# An antibody Fv against UPF0178 protein 1650

The most distinctive residue of the site was a glycine near the end of a helix. Having no side chain, it left its backbone open to an approaching antibody. It belonged to UPF0178 protein 1650 from Syntrophomonadaceae, the target of this run. All structures and binding changes described here were computed, and none was measured at the bench.

Target sequence: MKIIVDADACPVKGIIEEMAAGAGLELIMVSNYHHMIRSNYARVVIVDGSSQSADITIANLTQKGDIIVTQDYGLAALVLAKNAHCIHPQGQIYSLDNIDGLLSQRYVHQKARQAGKRITNPRKRQAQDDIRFKKNLGRLMVEANNN

Starting Fv: VH: EVQLVQSGPELKKPGASVKVSCKASGYTLTNYGINWVRQAPGQGLEWMGWIGGHNSKPTYADDFKGRFVFSLDTSVSTAYLQISSLKAEDTAVYYCERKLNTDNWGQGTLVTVSS VL: DIQVTQSPSSLSASVGDRVTITCITSTDIFELLNWYQQKPGKVPKLLISGVGMRQPGVPSRFSGSGSGTDFTLTISSLQPEDVATYYCLQFVGYRNTFGQGTKVEIK

Modelled complex:
Amino acid sequence: MKIIVDADACPVKGIIEEMAAGAGLELIMVSNYHHMIRSNYARVVIVDGSSQSADITIANLTQKGDIIVTQDYGLAALVLAKNAHCIHPQGQIYSLDNIDGLLSQRYVHQKARQAGKRITNPRKRQAQDDIRFKKNLGRLMVEANNN
Amino acid sequence: EVQLVQSGPELKKPGASVKVSCKASGYTLTNYGINWVRQAPGQGLEWMGWIGGHNSKPTYADDFKGRFVFSLDTSVSTAYLQISSLKAEDTAVYYCERKLNTDNWGQGTLVTVSS
Amino acid sequence: DIQVTQSPSSLSASVGDRVTITCITSTDIFELLNWYQQKPGKVPKLLISGVGMRQPGVPSRFSGSGSGTDFTLTISSLQPEDVATYYCLQFVGYRNTFGQGTKVEIK
């Protein structure tokens, strides 16, 4: 069982590294570009500059019971179908029960932007998001390891 | 089956060195970290630190910086604890443990330091 | 470093008694806490992972609870084979900390 991070624009890489190291879990950070991802613990995998390359790489690395960290609802749906766990950097745990609603909301926002409409401002990251992420990642790490 | 098999007991004089081995089997050593834990006679468990499997990078608890060195030899699937300039207070059982939410402990290695 | 204060340091109880051992941490550890049992002359054994997840083969009389900084191991009905020293371990971040241990004896 391992943790795989969609590392491009992930605001919690440091939190993930510390928690994975504390539990001794394998950590893989996947990035579309060579930006300055530095880690004393994680394996950094650099892929071609397309976002599909990162998603494909993560999907291929994903095994049952793994934990995937991503903001991408499409990737989340894919890894959930592989019986992996998935968490958003803001701390929301993805499930098969909630993923269809999240995908539908994303579609509605995309259509509103194409029509030139203003979308209500999404939530800004707050200190409580880090606390929620730590707590929910900790819970997943314990639950996933028990399988 | 995951197993950690440690080297046998050691009797040493003050000032000597000792190298405790921890041979891993049933898994790939580089996939998991190894904790080192000390227990002096009649005392509790002391976390000494750990070494990362994939990067061979040690982290030491403050009291164990200096004379204590963790290393890996992946060619023989073995972790090592080396203690230099042995002191009487180093007399203890030394455990290796795979760093995870699973129960994988070595059997312990008694190191006795006496004049 | 995260401090872990385990209490009591020792206790003596009768067979059938309910036993409670506590660990208090200096900061939130996000439920990354294990409980270990060490019987005399034996290696430590993981009882409970992640606050409340009993390991395979651990009797149901052992339970763990807590959140934040306060954590409890409970033995609902003490048995003679439960004579041991119990330790909590926090494993948040690069550095870990054992509690001081709780020695459990039968009266």

Numbering is sequential along each chain and follows no antibody scheme. The glycine was target Gly22, and the site also took in a loop around Tyr41 and the C-terminal helix. Each variant carried one substitution and was compared with the baseline, the best design up to that point.

## The stretch around target Gly22

The first variant had arginine in place of heavy-chain Lys99, a CDR-H3 residue that hydrogen-bonded to the backbone of target Gly22 and lay against Ala23 and Gly24. For binding to the target, this was predicted to be very harmful. No reliable pose emerged, so there were no new contacts to read. Arginine keeps the charge, but its broad guanidinium group may not have fitted where lysine's compact amine did.

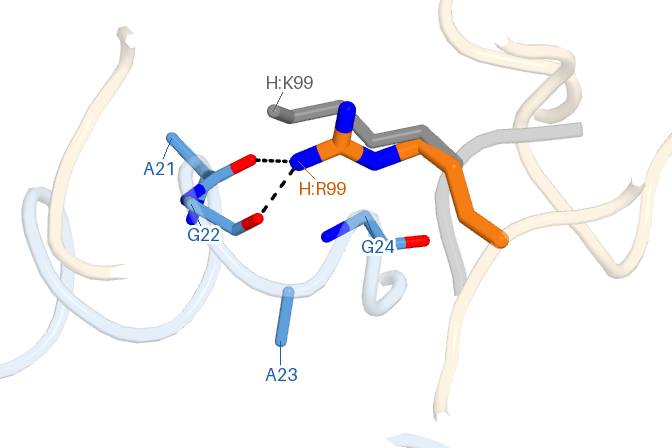
Arginine (orange) in place of heavy-chain Lys99 (gray), with target Ala21 to Gly24 in blue. In every panel, a dashed line is a polar contact in that particular model; the discussion ignores those that don't recur across predictions.

Histidine was then put in place of the same Lys99, again replacing the side chain bonded to target Gly22. Relative to the baseline, predicted binding deteriorated sharply, and the complex was again too uncertain to interpret. Histidine is shorter and mostly neutral, so the two results together suggested a need for lysine's particular reach and slender shape.

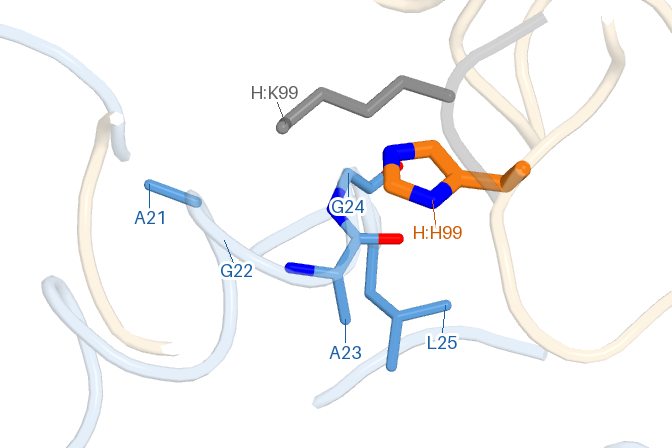
Histidine in place of heavy-chain Lys99, with target Ala21 to Leu25.

In CDR-L3, light-chain Tyr94 hydrogen-bonded to target Glu17 and rested against Glu17, Glu18 and Ala21. With serine in its place, the computed verdict on binding was a large loss. The model could not place the Fv with confidence. Serine retains a hydroxyl, but presumably offered too little reach and surface to stand in for the ring.

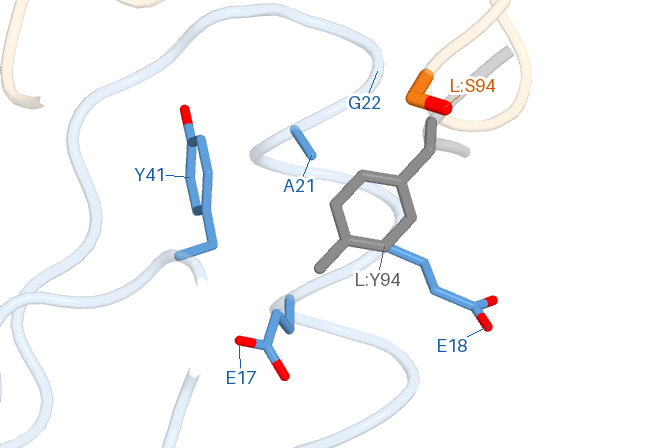
Serine in place of light-chain Tyr94, with target Glu17, Glu18, Ala21, Gly22 and Tyr41.

Next came threonine in place of heavy-chain Leu100, which had touched target Leu25. Predicted affinity improved, and this variant became the baseline. Thr100 itself made no persistent target contact. Light-chain Asn96, however, gained a hydrogen bond to the backbone of target Gly22, while heavy-chain Asn101 lost its backbone hydrogen bond to target Asn145. The benefit was probably indirect, with the smaller residue perhaps letting the loops settle differently.

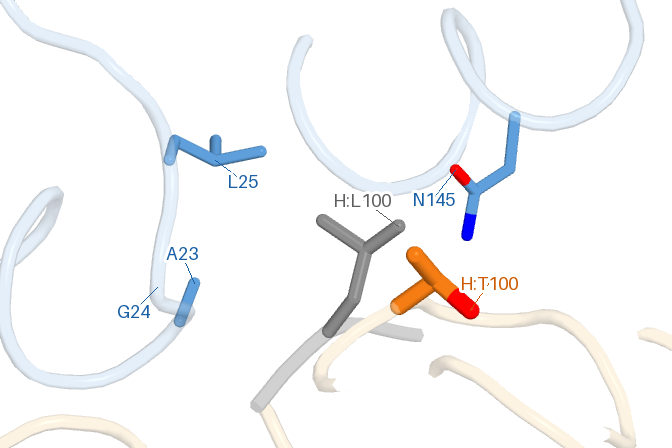
Threonine in place of heavy-chain Leu100, with target Ala23, Gly24, Leu25 and Asn145.

## Between the two helices

The neighboring heavy-chain Asn101 still lay against target Asn145. The modeled complex suggested that leucine in its place tightened binding, and the substitution was carried forward with Thr100. Leu101 kept the Asn145 contact and added target Ala23 and Val142. A nonpolar side chain spanning these small hydrophobic groups on both helices was the likely advantage.

The surroundings shifted too. Light-chain Tyr94 reached target Tyr41, and heavy-chain Lys99 traded packing against target Ala23 for Gly22. Heavy-chain Trp50 left target Gly24, and heavy-chain Lys57 lost a hydrogen bond to the backbone of target Asn40.

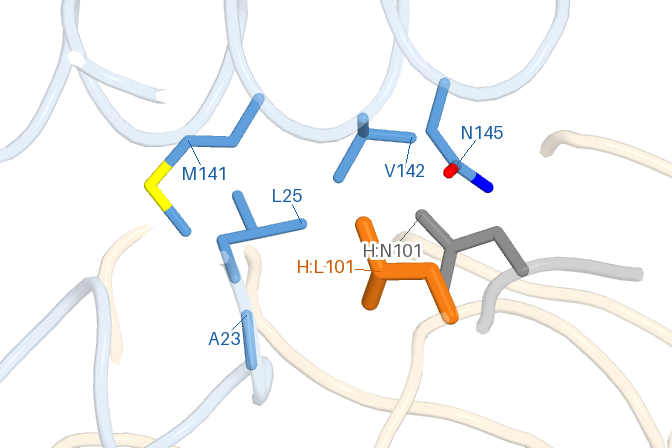
Leucine in place of heavy-chain Asn101, with target Ala23, Leu25, Met141, Val142 and Asn145.

Light-chain Gly93 made backbone-to-backbone hydrogen bonds with target Glu18 and Gly22. With arginine in its place, the model indicated impaired binding. Arg93 formed a salt bridge with Glu18, but the backbone bonds disappeared and its positive charge came close to target Lys134. Light-chain Leu32 and Tyr94 also lost target Met141 and Tyr41, respectively, although heavy-chain His54 gained contact with Tyr41. The salt bridge apparently could not repay the repulsion and the loss of glycine's close approach.

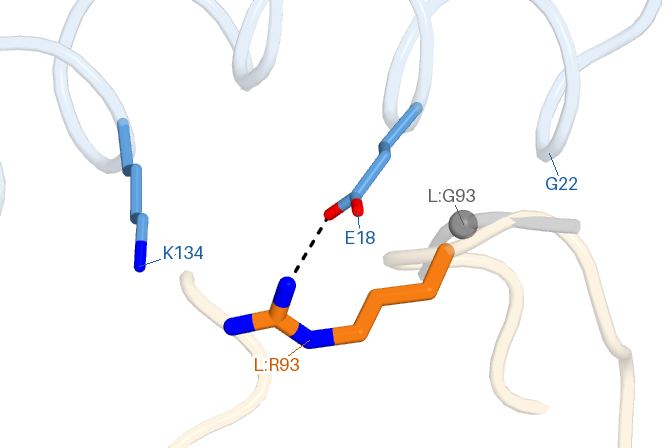
Arginine in place of light-chain Gly93, with target Glu18, Gly22 and Lys134.

## CDR-L3 and the C-terminal helix

Methionine was tried in place of light-chain Tyr94, which now touched target Tyr41 as well as Glu17, Glu18 and Ala21. This was predicted to harm binding. Met94 still met Glu17 and Ala21, but lost the other contacts and the hydrogen bond to Glu17. A flexible chain seemed to cover this surface less well than a flat ring.

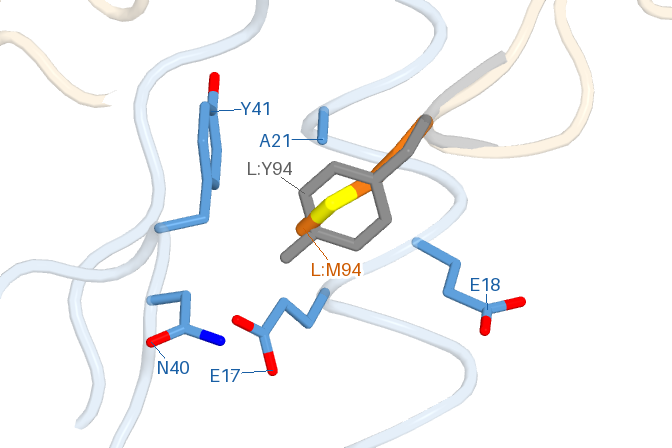
Methionine in place of light-chain Tyr94, with target Glu17, Glu18, Ala21, Asn40 and Tyr41.

In CDR-L2, valine took the place of light-chain Met53, whose contact in this baseline was target Asn146. Predicted binding persisted essentially unchanged, and methionine stayed. Val53 touched both Val142 and Asn146 of the target. Elsewhere, light-chain Leu32 lost target Met141 and heavy-chain His54 gained target Tyr41. Methionine's length did not appear necessary at this edge of the site.

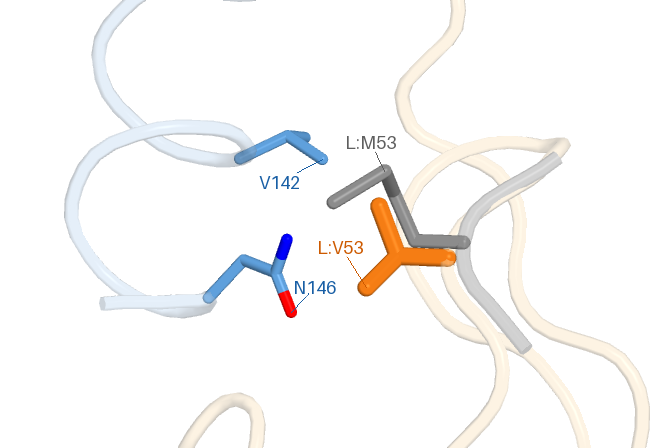
Valine in place of light-chain Met53, with target Val142 and Asn146.

Isoleucine in place of light-chain Tyr94 offered another alternative to the ring that lay between target Glu17 and Tyr41. The computed call was a large loss of binding. Ile94 only grazed target Glu18, Ala21 and Gly22. Hydrophobicity alone was evidently insufficient, and a side chain branched so near the backbone may have been the wrong shape.

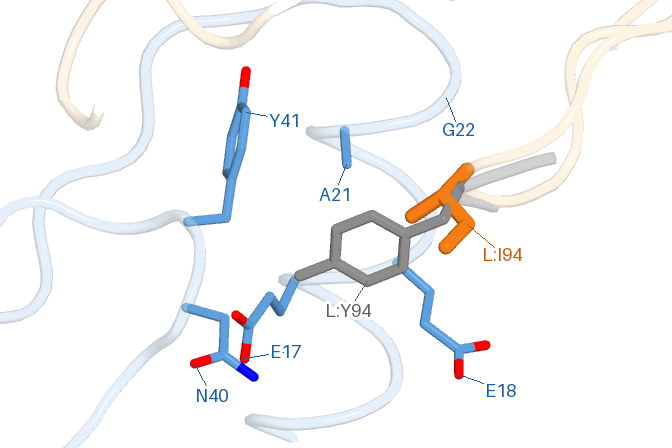
Isoleucine in place of light-chain Tyr94, with target Glu17, Glu18, Ala21, Gly22 and Tyr41.

The next variant had tryptophan in place of light-chain Tyr94, removing the phenol that hydrogen-bonded to target Glu17. Expected affinity was about the same, and the baseline kept tyrosine. Trp94 covered target Glu17, Glu18, Ala21 and Tyr41 as tyrosine had, but without the hydrogen bond. Heavy-chain Lys57 also lost a hydrogen bond to target Asn40. This suggested that broad aromatic coverage mattered more than the hydroxyl.

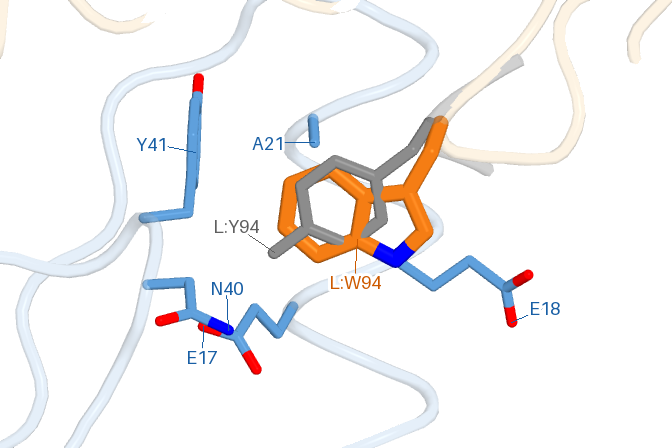
Tryptophan in place of light-chain Tyr94, with target Glu17, Glu18, Ala21, Asn40 and Tyr41.

Heavy-chain Leu101 sat against target Ala23, Val142 and Asn145. With tyrosine in its place, the modeled complex pointed to looser binding. Tyr101 touched target Met141 and Asn145, giving up Ala23 and Val142. Heavy-chain Lys99 regained target Ala23, while light-chain Tyr94 lost target Tyr41. The ring was probably too long to nestle between the helices as leucine had.

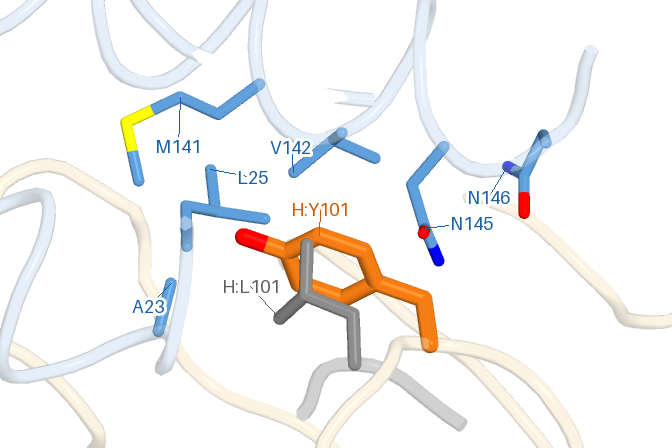
Tyrosine in place of heavy-chain Leu101, with target Ala23, Met141, Val142 and Asn145.

Alanine in place of light-chain Tyr94 cut the side chain that covered target Glu17, Glu18, Ala21 and Tyr41 down to a methyl group. The model reported impaired binding. Ala94 merely brushed target Glu18, Ala21 and Gly22. In the heavy chain, Lys57 lost its bond to target Asn40 and Leu101 left target Ala23, while His54 gained target Tyr41. Lost aromatic coverage again fitted the result, though the contacts did not explain why alanine cost less than isoleucine.

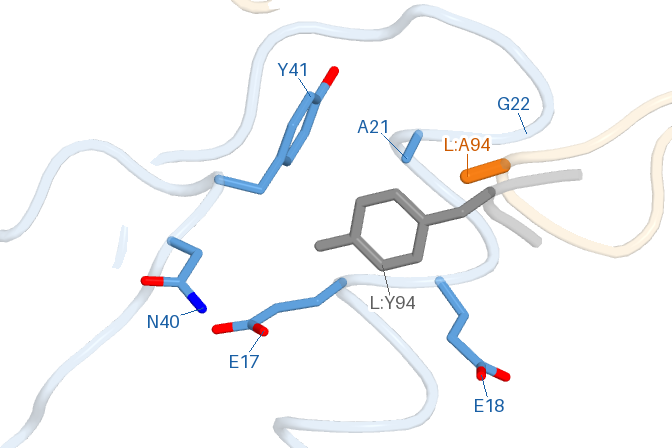
Alanine in place of light-chain Tyr94, with target Glu17, Glu18, Ala21, Gly22 and Tyr41.

Light-chain Phe91, also in CDR-L3, lay over target Gly22 and Ala23. Leucine in its place was predicted to be detrimental to binding. Leu91 made a backbone-to-backbone hydrogen bond with Ala23, but the packing was gone, and light-chain Leu32 lost contact with target Gly138. A flat ring likely suited this stretch, where the target had almost no side chains for leucine to interlock with.

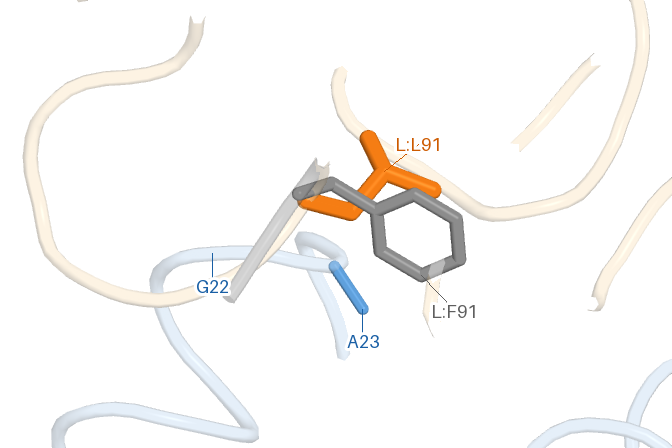
Leucine in place of light-chain Phe91, with target Gly22 and Ala23.

Isoleucine was then tested in place of light-chain Met53, beside target Asn146. Compared with the baseline, computed binding held roughly steady, so the substitution was not adopted. Like valine, Ile53 touched target Val142 and Asn146. The position appeared to accept several aliphatic shapes about equally.

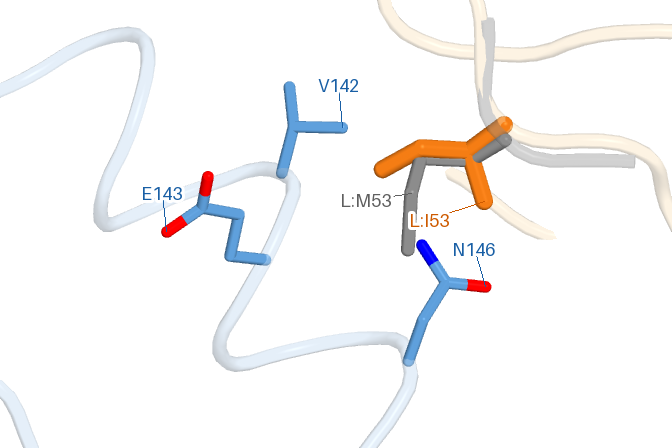
Isoleucine in place of light-chain Met53, with target Val142, Glu143 and Asn146.

Heavy-chain Thr102 in CDR-H3 had only glancing contact with target Asn145. For histidine in its place, the prediction was no appreciable change in binding, and threonine remained. His102 rested more fully against Asn145, while heavy-chain Lys57 lost its hydrogen bond to target Asn40. Extra contact at this polar rim may have been worth little, or may have been offset by that loss.

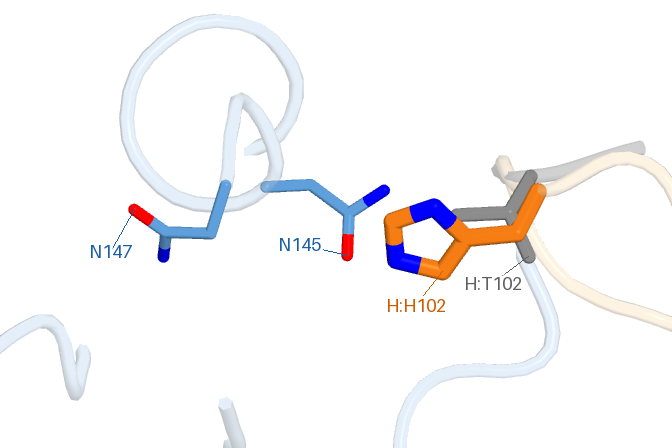
Histidine in place of heavy-chain Thr102, with target Asn145 and Asn147.

## The Tyr41 loop and the CDR-L1 edge

In CDR-H2, glutamine took the place of heavy-chain Gly52, which had no lasting target contact. Predicted affinity rose, and this variant became the baseline. Gln52 hydrogen-bonded to the backbone of target Asn40 and lay against Tyr41, with no contacts lost elsewhere. It probably filled vacant space, its methylenes supplying packing and its amide pairing with the loop's backbone.

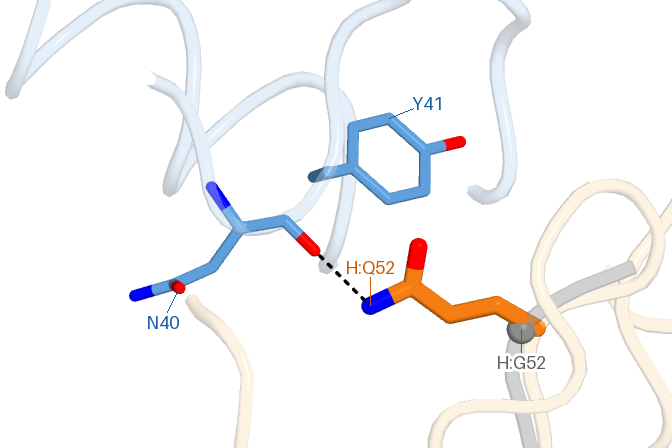
Glutamine in place of heavy-chain Gly52, with target Asn40 and Tyr41.

Light-chain Glu31 in CDR-L1 likewise had no stable contact with the target. The modeled complex suggested that arginine in its place left binding about where it was, so glutamate was retained. Arg31 just skimmed target Val142, and light-chain Gly93 picked up a backbone-to-backbone hydrogen bond with target Glu18. No salt bridge appeared, and the position was probably too peripheral for the charge reversal to matter.

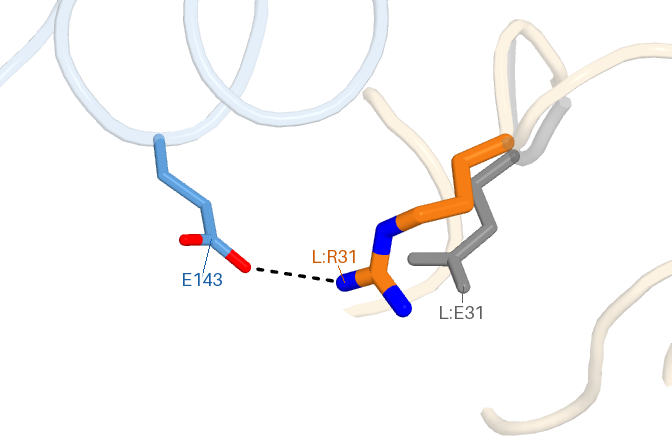
Arginine in place of light-chain Glu31, with target Glu143.

## The assembled interface

The best design carried three heavy-chain substitutions: threonine in place of Leu100, leucine in place of Asn101 and glutamine in place of Gly52. Its predicted binding was far better than that of the starting Fv, and its modeled interface was confident.

Final Fv: VH: EVQLVQSGPELKKPGASVKVSCKASGYTLTNYGINWVRQAPGQGLEWMGWIQGHNSKPTYADDFKGRFVFSLDTSVSTAYLQISSLKAEDTAVYYCERKTLTDNWGQGTLVTVSS VL: DIQVTQSPSSLSASVGDRVTITCITSTDIFELLNWYQQKPGKVPKLLISGVGMRQPGVPSRFSGSGSGTDFTLTISSLQPEDVATYYCLQFVGYRNTFGQGTKVEIK

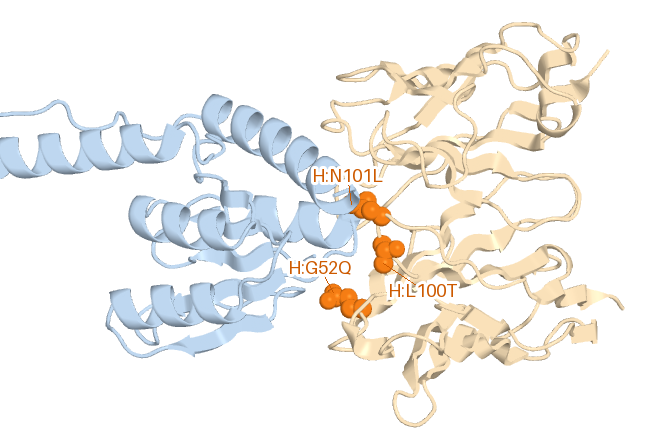
The whole final complex, with the target in pale blue, the Fv in pale orange and the side chains that differ from the start as orange spheres.

Around target Gly22, the predictions favored a close fit to the backbone: lysine at heavy-chain 99, a flat phenylalanine at light-chain 91 and glycine at light-chain 93. Beside them, light-chain 94 needed a large aromatic, tyrosine or tryptophan, to span target Glu17, Glu18, Ala21 and Tyr41.

Between the helices, they favored a medium-sized aliphatic leucine at heavy-chain 101, next to a small threonine at 100. At the target's Asn40 and Tyr41, they favored glutamine at heavy-chain 52, with an amide able to reach the backbone. Heavy-chain Trp50, His54, Asn55 and Lys57 also engaged that loop, and light-chain Phe30 and Leu32 met the C-terminal helix, but none of these was varied. Light-chain 31 and 53 and heavy-chain 102 tolerated the substitutions tried without predicted benefit.

The things to avoid, by these predictions, were arginine or histidine at heavy-chain 99, nonaromatic residues at light-chain 91 or 94, a bulky ring at heavy-chain 101, and a long cation at light-chain 93, close to target Lys134.